# Redesigning a minibinder against a Dehalococcoides XRE family transcriptional regulator

The target is an XRE family transcriptional regulator from Dehalococcoides.

Target sequence: MSANATIVVMNNITVANNLLSALINLQDDLKLSNTAFAAKLGINRQLWQMTKSGIRPIHLTILKAVIRNFPQLIPEVIVHMSIKDGNETN

Starting binder sequence: PTEEELERELAALADDLLEILAPLPDDPEEGRRMAAAGELTPAVMRDVGRRMRRFAVKYRRARRRLAEYRRRVAQ

A model of the two together, with the target as the first chain:
């Protein structure tokens, strides 16, 4: 893989985790444990932990929870759901 | 429109977004089950995509109007 392809992959990884990074930063800003943050989202603690560690992708359950509980992050949800490859819109 | 009216519009748009997403599966396993049951068709996916694009325009406009209002009031 060329150096340019490596840079593109790194940039794509950063974009793909924009919502996740925002959620982790929000949890840190609120000083909430994983248990407390999951409760605030109304989701299972293990689901949040697996998502936070990268074991699971951000499921729609989490997206809906973010829309309901942290609507200020809706722009990040919209970006996360933007269709680039699998759901081409253009 | 007042700040409160614009904030209510944004809250209503958040509810609209939840409704747009309601037909979608919560995870890949549910997605496979729904597709097998005929509940997740290309027509459903096209409709969700169309509503998402329309929603994004409305949401960005509403956010811009609120920011503009707040900027005017702060002067």
């Amino acid at each position: 893989m060329s150096a340019n392809a490596t840079i593109v992959v790194m940039n794509n990884i950063t974009v793909a985790n924009n919502l996740l990074s925002a959620l982790i930063n929000l949890q840190d800003d609120l000083k909430l444990s994983n248990t407390a943050f999951a409760a605030k989202l109304g989701i299972n603690r293990q689901l949040w932990q697996m998502t936070k560690s990268g074991i699971r992708p951000i499921h729609l359950t989490i997206l809906k929870a973010v829309i309901r509980n942290f609507p200020q992050l809706i722009p990040e949800v919209i970006v996360h759901m933007s269709i680039k490859d699998g759901n081409e819109t253009n | 429109p007042t700040e409160e009216e614009l904030e209510r519009e944004l809250a209503a748009l958040a509810d609209d977004l939840l409704e747009i997403l309601a037909p979608l599966p919560d995870d890949p396993e549910e997605g496979r089950r729904m597709a097998a049951a005929g509940e997740l068709t290309p027509a459903v996916m096209r409709d969700v995509g169309r509503r998402m694009r329309r929603f994004a325009v409305k949401y960005r406009r509403a956010r811009r109007r609120l920011a503009e209002y707040r900027r005017r009031v702060a002067q």

Every structure and binding effect described here, however believable, is computed rather than measured.

## Y59→F

Replacing the binder's Y59 with F is expected to hurt, so the starting design remains the incumbent. Either ring, on helix 3, packs against target I74, P75 and I78, although the binder shifts. Only the hydroxyl is removed, and the contacts do not explain why that matters.

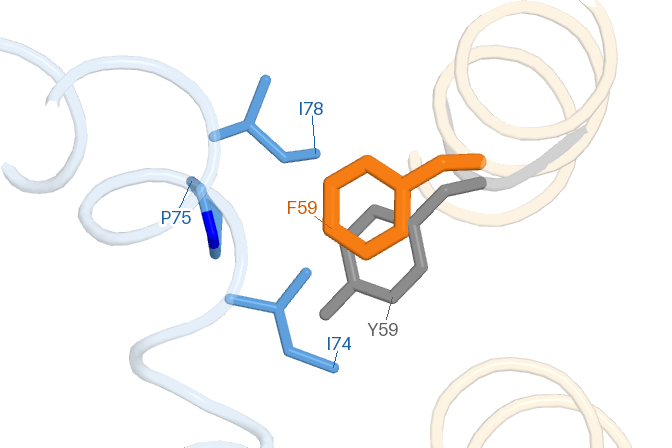
Y59→F beside target I74, P75 and I78, with the old binder overlaid on the new pose, the old side chain gray, the new one orange and target residues blue. Here and below, any dashes link polar atoms that lie close in one sampled model; some don't hold up in repeat predictions, and the text doesn't count them.

## L24→A and D27→E

Together, these loop replacements are expected to hurt badly. Binder L24 grazes target L60, whereas A24 hydrogen-bonds through its backbone to target K64. Binder E27 brushes target R56 and T61 as well as H59, which D27 already skims. The pose moves and binder D26 loses its backbone hydrogen bond with L60, a possible cost that neither replacement can be blamed for alone.

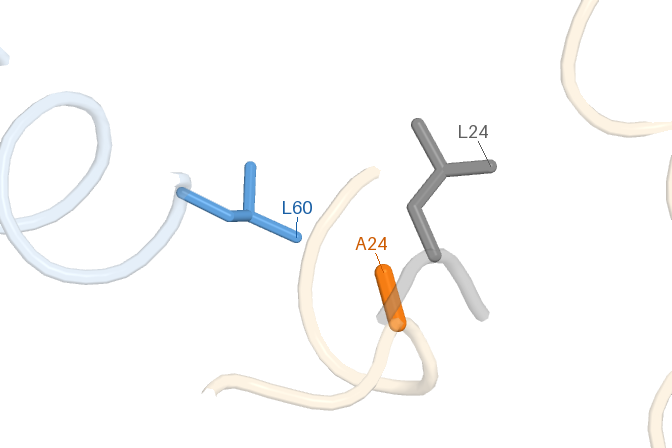
L24→A near target L60.

## L24→F and Y59→P

A large loss of predicted binding follows from this pair. The candidate cannot be placed reliably, so its contacts are unknown. Proline removes the ring that covers target I74, P75 and I78 and may distort helix 3, but the phenylalanine, replacing a leucine near target L60, could also contribute.

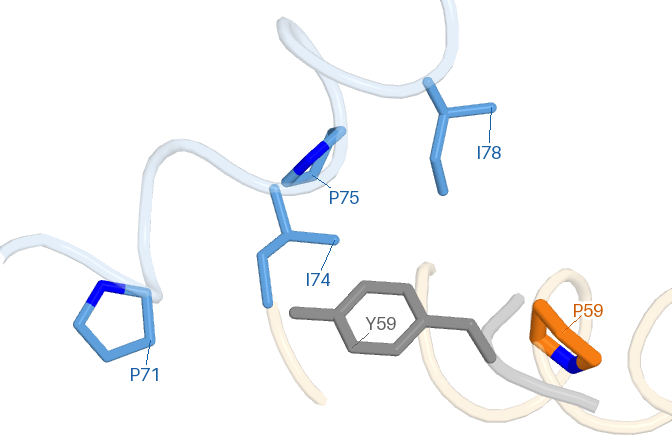
Y59→P laid onto the earlier pose, with target P71, I74, P75 and I78.

## D26→R and A56→Y

This candidate is also expected to hurt severely, and it yields no trustworthy pose. In the incumbent, binder D26 forms a salt bridge with target K64, and binder A56 rests on target I78. Arginine could repel the lysine, while tyrosine may be too bulky for alanine's place.

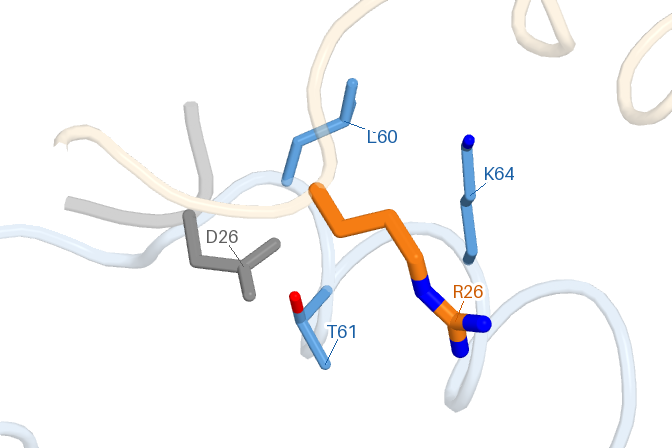
D26→R with target L60, T61 and K64.

## A56→V

Valine at binder position 56 is expected to help, and this candidate becomes the incumbent. Like alanine, it packs from helix 3 against target I78, now in a shifted pose. Its extra methyl groups plausibly fit that hydrophobic surface more snugly.

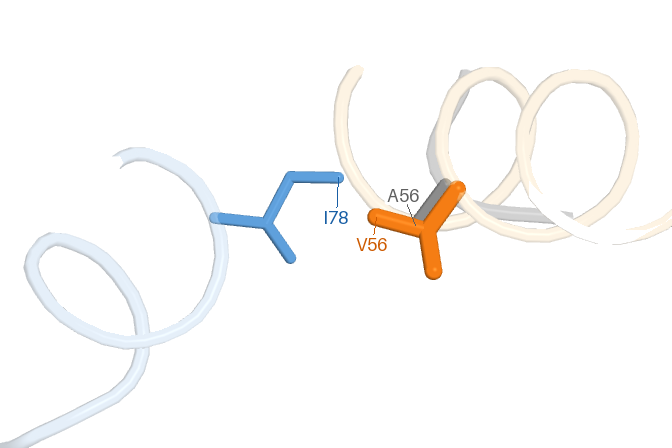
A56→V against target I78.

## Y59→L and R60→G

These neighboring replacements are expected to hurt. Binder L59 retains target I74 and P75 but misses I78, and G60 gives up the arginine's light touch on I78. As the pose changes, binder L10 gains packing on target P71, and binder L17 on I74 and I78. However, binder P28 leaves target H59 and V56 leaves I78. Glycine may also loosen helix 3.

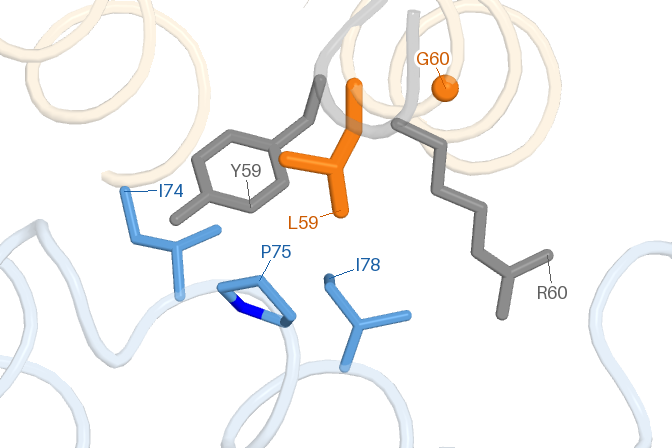
Y59→L and R60→G with target I74, P75 and I78, the old binder overlaid on the new pose.

## D27→T

Threonine here is expected to make little difference, and it is not kept. The binder's loop trades a faint contact with target H59 for one with target T61, suggesting that neither side chain contributes much.

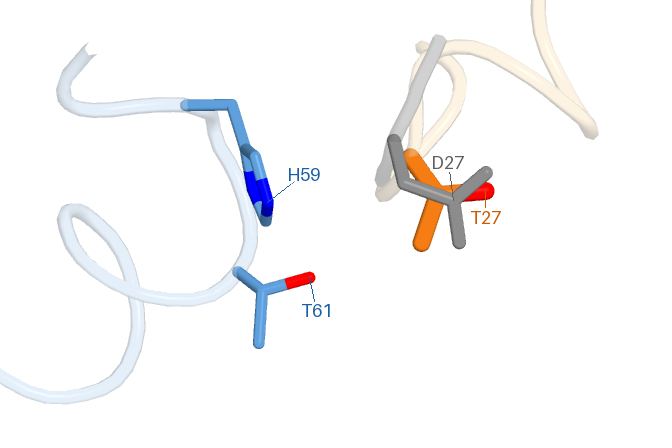
D27→T near target H59 and T61.

## D26→E

Predicted binding is about the same with the longer acid, so the incumbent stays. In the incumbent, binder D26 pairs its backbone with those of target L60 and T61 and forms a salt bridge with K64. E26 preserves the L60 bond and the salt bridge, bonds to T61 differently and packs on K64. The two acids apparently do much the same job.

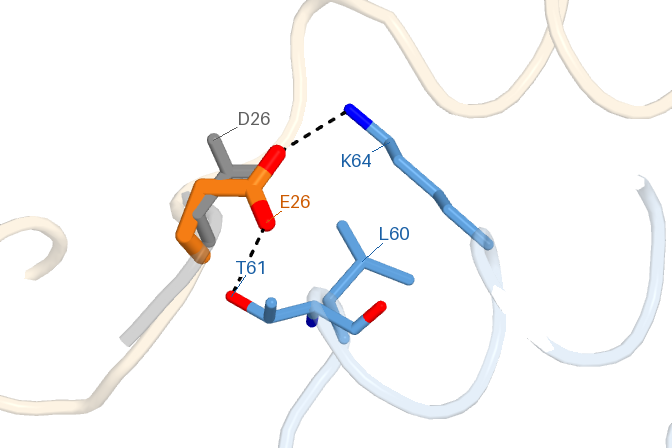
D26→E with target L60, T61 and K64.

## T41→S and Y59→L

This combination is expected to hurt greatly. Binder loop position 41 makes no lasting target contact with either side chain. L59 again keeps target I74 and P75 while losing I78, and binder V56 also leaves I78 as the pose shifts. Binder L10 and R63 gain packing on target P71 and I13, respectively. The recurring loss at I78 points toward the leucine, though it is never tested alone.

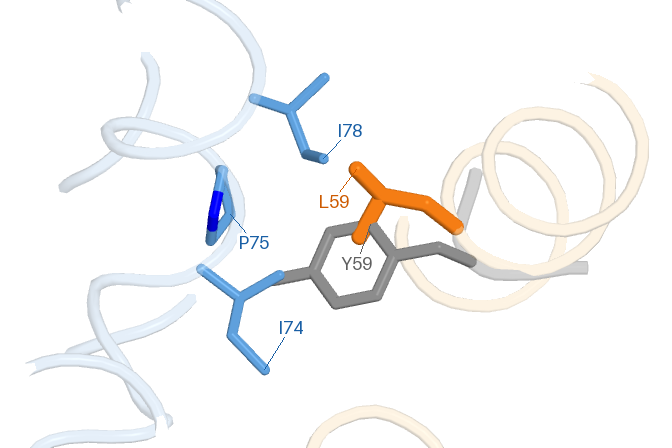
Y59→L with target I74, P75 and I78, the old binder overlaid on the new pose.

## L24→Y and D26→H

Putting these two rings in the binder's loop is expected to hurt substantially. Y24 only skims target L60, where L24 skims both L60 and K64. H26 merely brushes target H59 and L60, giving up the aspartate's hydrogen bonds and salt bridge. Binder L21 also loses its packing on L60, so both polar and hydrophobic attachment seem to suffer.

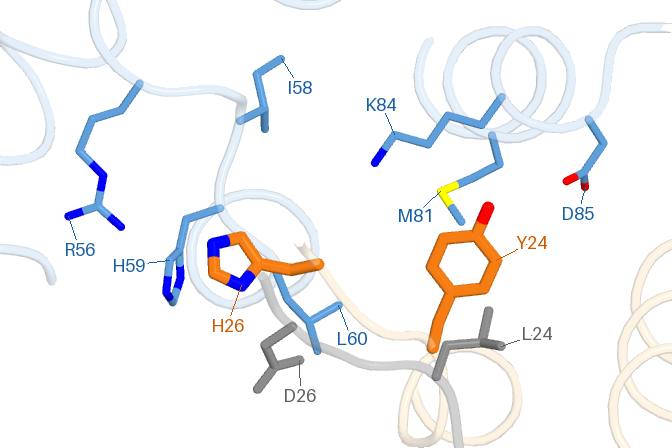
D26→H and L24→Y among target residues including H59, L60 and M81, the old binder overlaid on the new pose.

## P25→I

On its own, this replacement is expected to hurt badly. Both binder side chains make only glancing contact with target L60, yet binder L21 stops packing on L60 and binder Y59 on target I78. Proline restricts the backbone, so it may hold the loop in a shape that seats the rest of the interface.

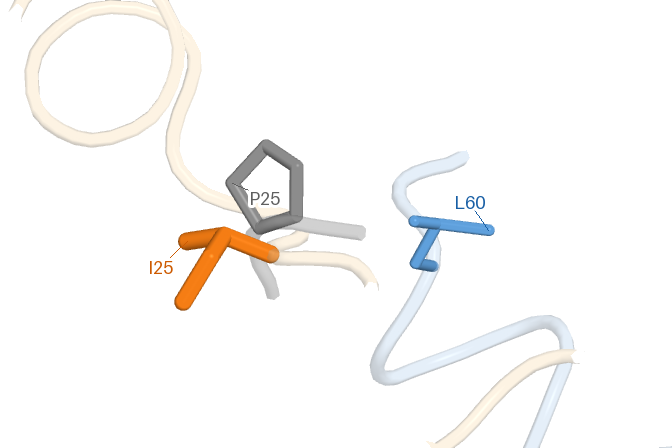
P25→I near target L60.

## D26→E and G31→A

The expected effect of this pair is negligible, and neither replacement is adopted. Binder E26 loses the backbone pairing with target L60 and T61, but it hydrogen-bonds to T61, packs on K64 and keeps the salt bridge, which may compensate. Position 31, in helix 2, has no consistent target contact before or after.

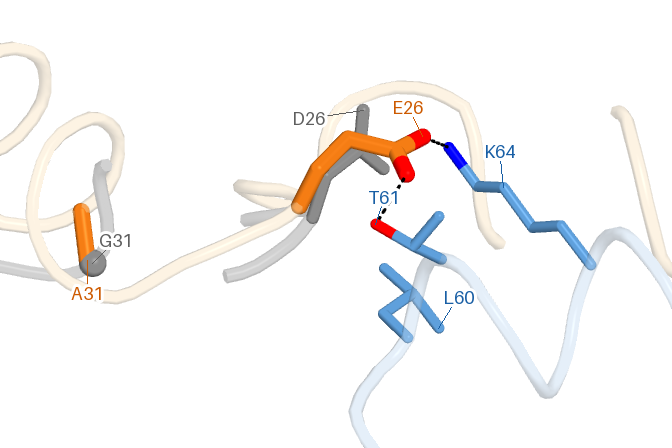
D26→E and G31→A with target L60, T61 and K64.

## D26→N and D27→E

These two replacements are expected to help, and they join V56 in a new incumbent. Binder N26 keeps the backbone pairing with target L60 and T61 and exchanges the K64 salt bridge for a hydrogen bond. Where D27 only grazes target H59, E27 packs on it, forms a salt bridge with target R56 and hydrogen-bonds to T61.

Glutamate's longer reach is a plausible source of the gain. However, neither replacement is tested alone, and E27 makes only faint contacts when paired with A24, so its surroundings probably matter.

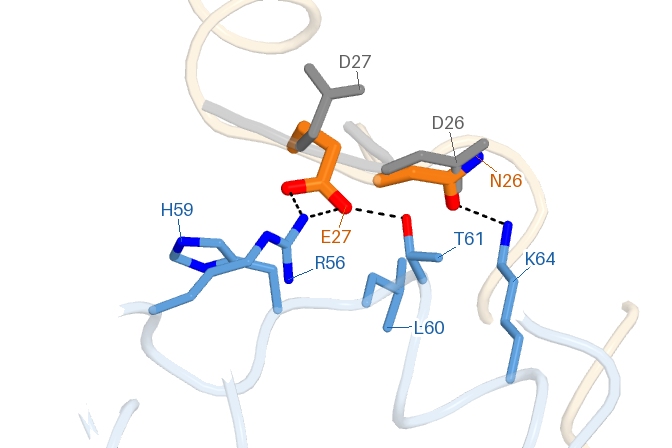
D26→N and D27→E with target R56, H59, L60, T61 and K64.

## N26→L and E27→M

Making both loop positions hydrophobic is expected to hurt considerably. Binder L26 packs on target K64 and M27 on target H59, but the pose shifts, and their hydrogen bonds and the salt bridge to target R56 disappear. Packing seems a poor substitute on this polar stretch.

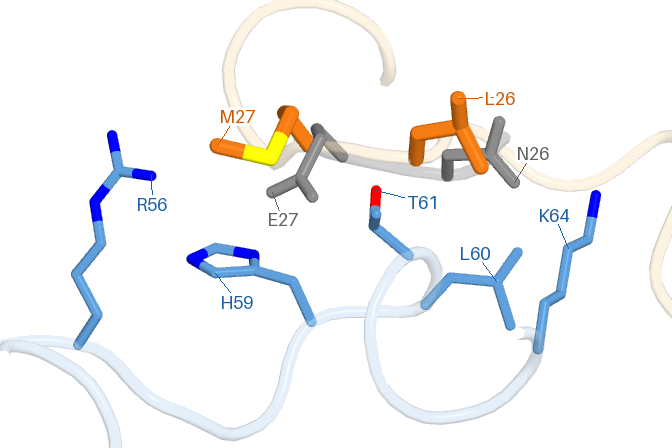
N26→L and E27→M with target R56, H59, L60, T61 and K64.

## L17→M and L24→Q

This candidate is expected to hurt. On helix 1, M17 packs against target I67 just as L17 does. Binder Q24 trades leucine's packing on target L60 for a backbone hydrogen bond to target K64. Binder L21 and A22 gain similar bonds, and E27 bonds to target H59, but N26 loses its backbone pairing with T61. The added bonds apparently fail to offset the losses.

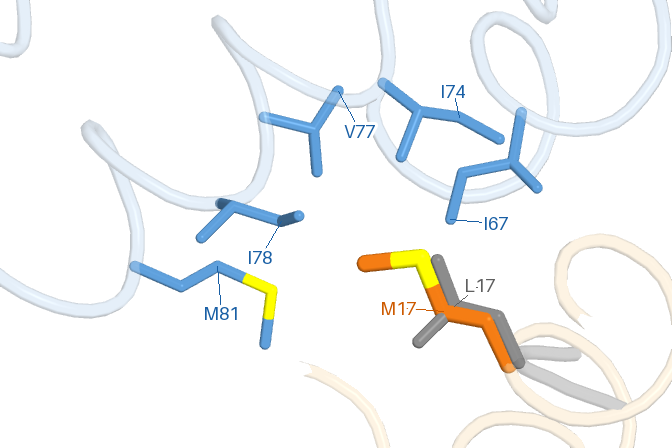
L17→M with target I67, I74, V77, I78 and M81.

## A22→E

No appreciable change is expected from this replacement, so alanine stays. Either side chain on helix 1 only brushes target K64. The acid forms no salt bridge, a reminder that placing opposite charges nearby does not ensure they pair.

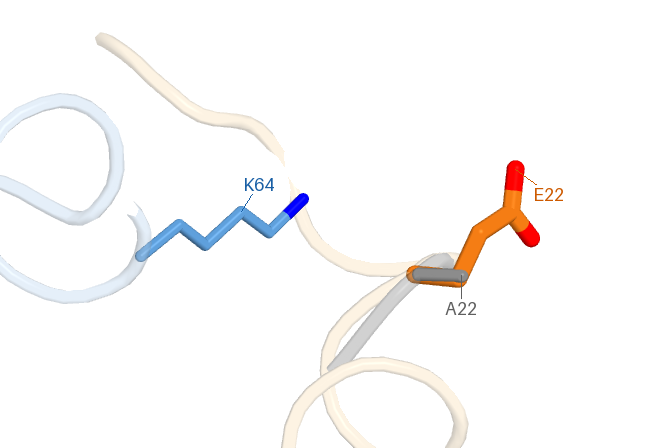
A22→E near target K64.

## N26→K and E27→M

Predicted binding falls sharply with these replacements. Binder K26 loses asparagine's hydrogen bonds and only grazes target H59, L60 and K64, whose positive charge may repel it. M27 still packs on H59 but cannot reproduce glutamate's salt bridge to target R56 and loses the hydrogen bond to T61.

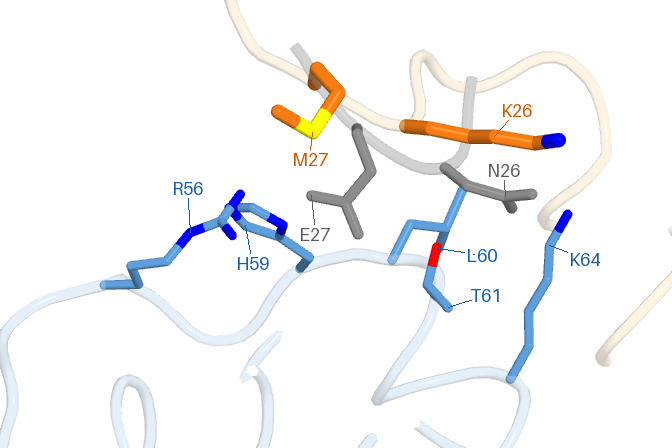
N26→K and E27→M with target R56, H59, L60, T61 and K64.

## E27→R and P28→E

This pair is expected to hurt. Binder R27 places a positive charge beside target R56, replacing a salt bridge with likely repulsion. In helix 2, E28 barely reaches target H59, which proline packs against. Binder N26 also loses its backbone pairing with target T61, and new packing of binder V56 and V57 on target D85 does not make up the difference.

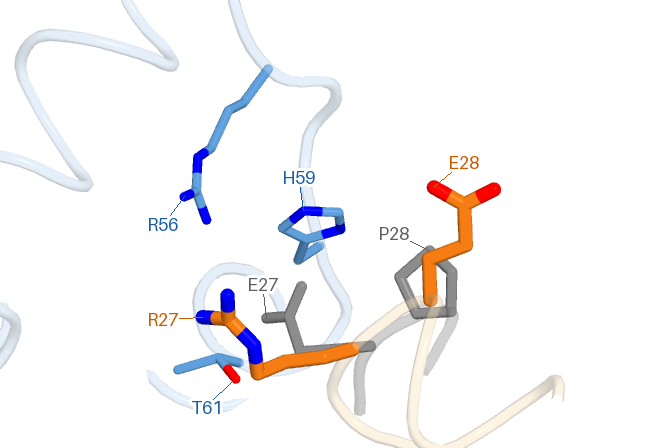
E27→R and P28→E with target R56, H59 and T61.

## What the predictions favor

The best design carries D26→N, D27→E and A56→V. It has a confidently modelled interface and is expected to bind much better than the starting design.

Final binder sequence: PTEEELERELAALADDLLEILAPLPNEPEEGRRMAAAGELTPAVMRDVGRRMRRFVVKYRRARRRLAEYRRRVAQ

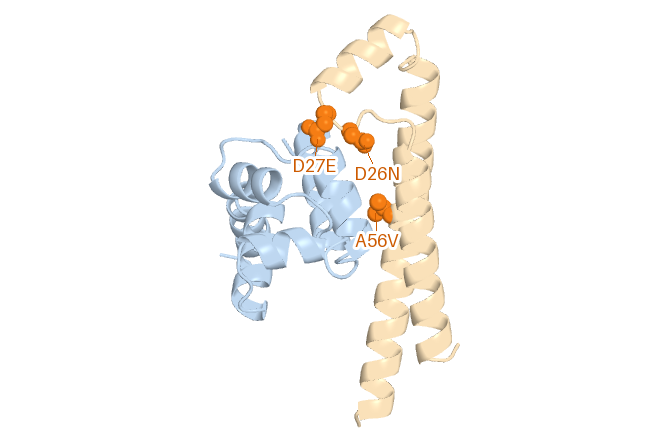
The final complex, with the target pale blue, the binder pale orange and side chains that differ from the start as orange spheres.

The predictions favor hydrophobic side chains along the target's helices. Binder L17 and L18 cover target I67, with L18 also reaching K64 and R68. Binder L21 and L24 pack on target L60, and L21 and M52 on target M81. On helix 3, F55, V56 and Y59 together cover target I74, P75 and I78. Valine is preferred to alanine at binder position 56, and tyrosine to phenylalanine at 59.

The target's stretch from R56 to K64 favors a polar binder loop. Position 26 suits an amide or acid that can engage target K64, while E27, alongside N26, reaches target R56, H59 and T61. Binder P25 appears to support the loop's shape, and P28 packs on target H59.

The predictions argue against replacing binder P25 with isoleucine or giving up Y59. They also disfavor positive or hydrophobic side chains at binder positions 26 and 27 and substitutes for L24, although that evidence comes entirely from paired replacements.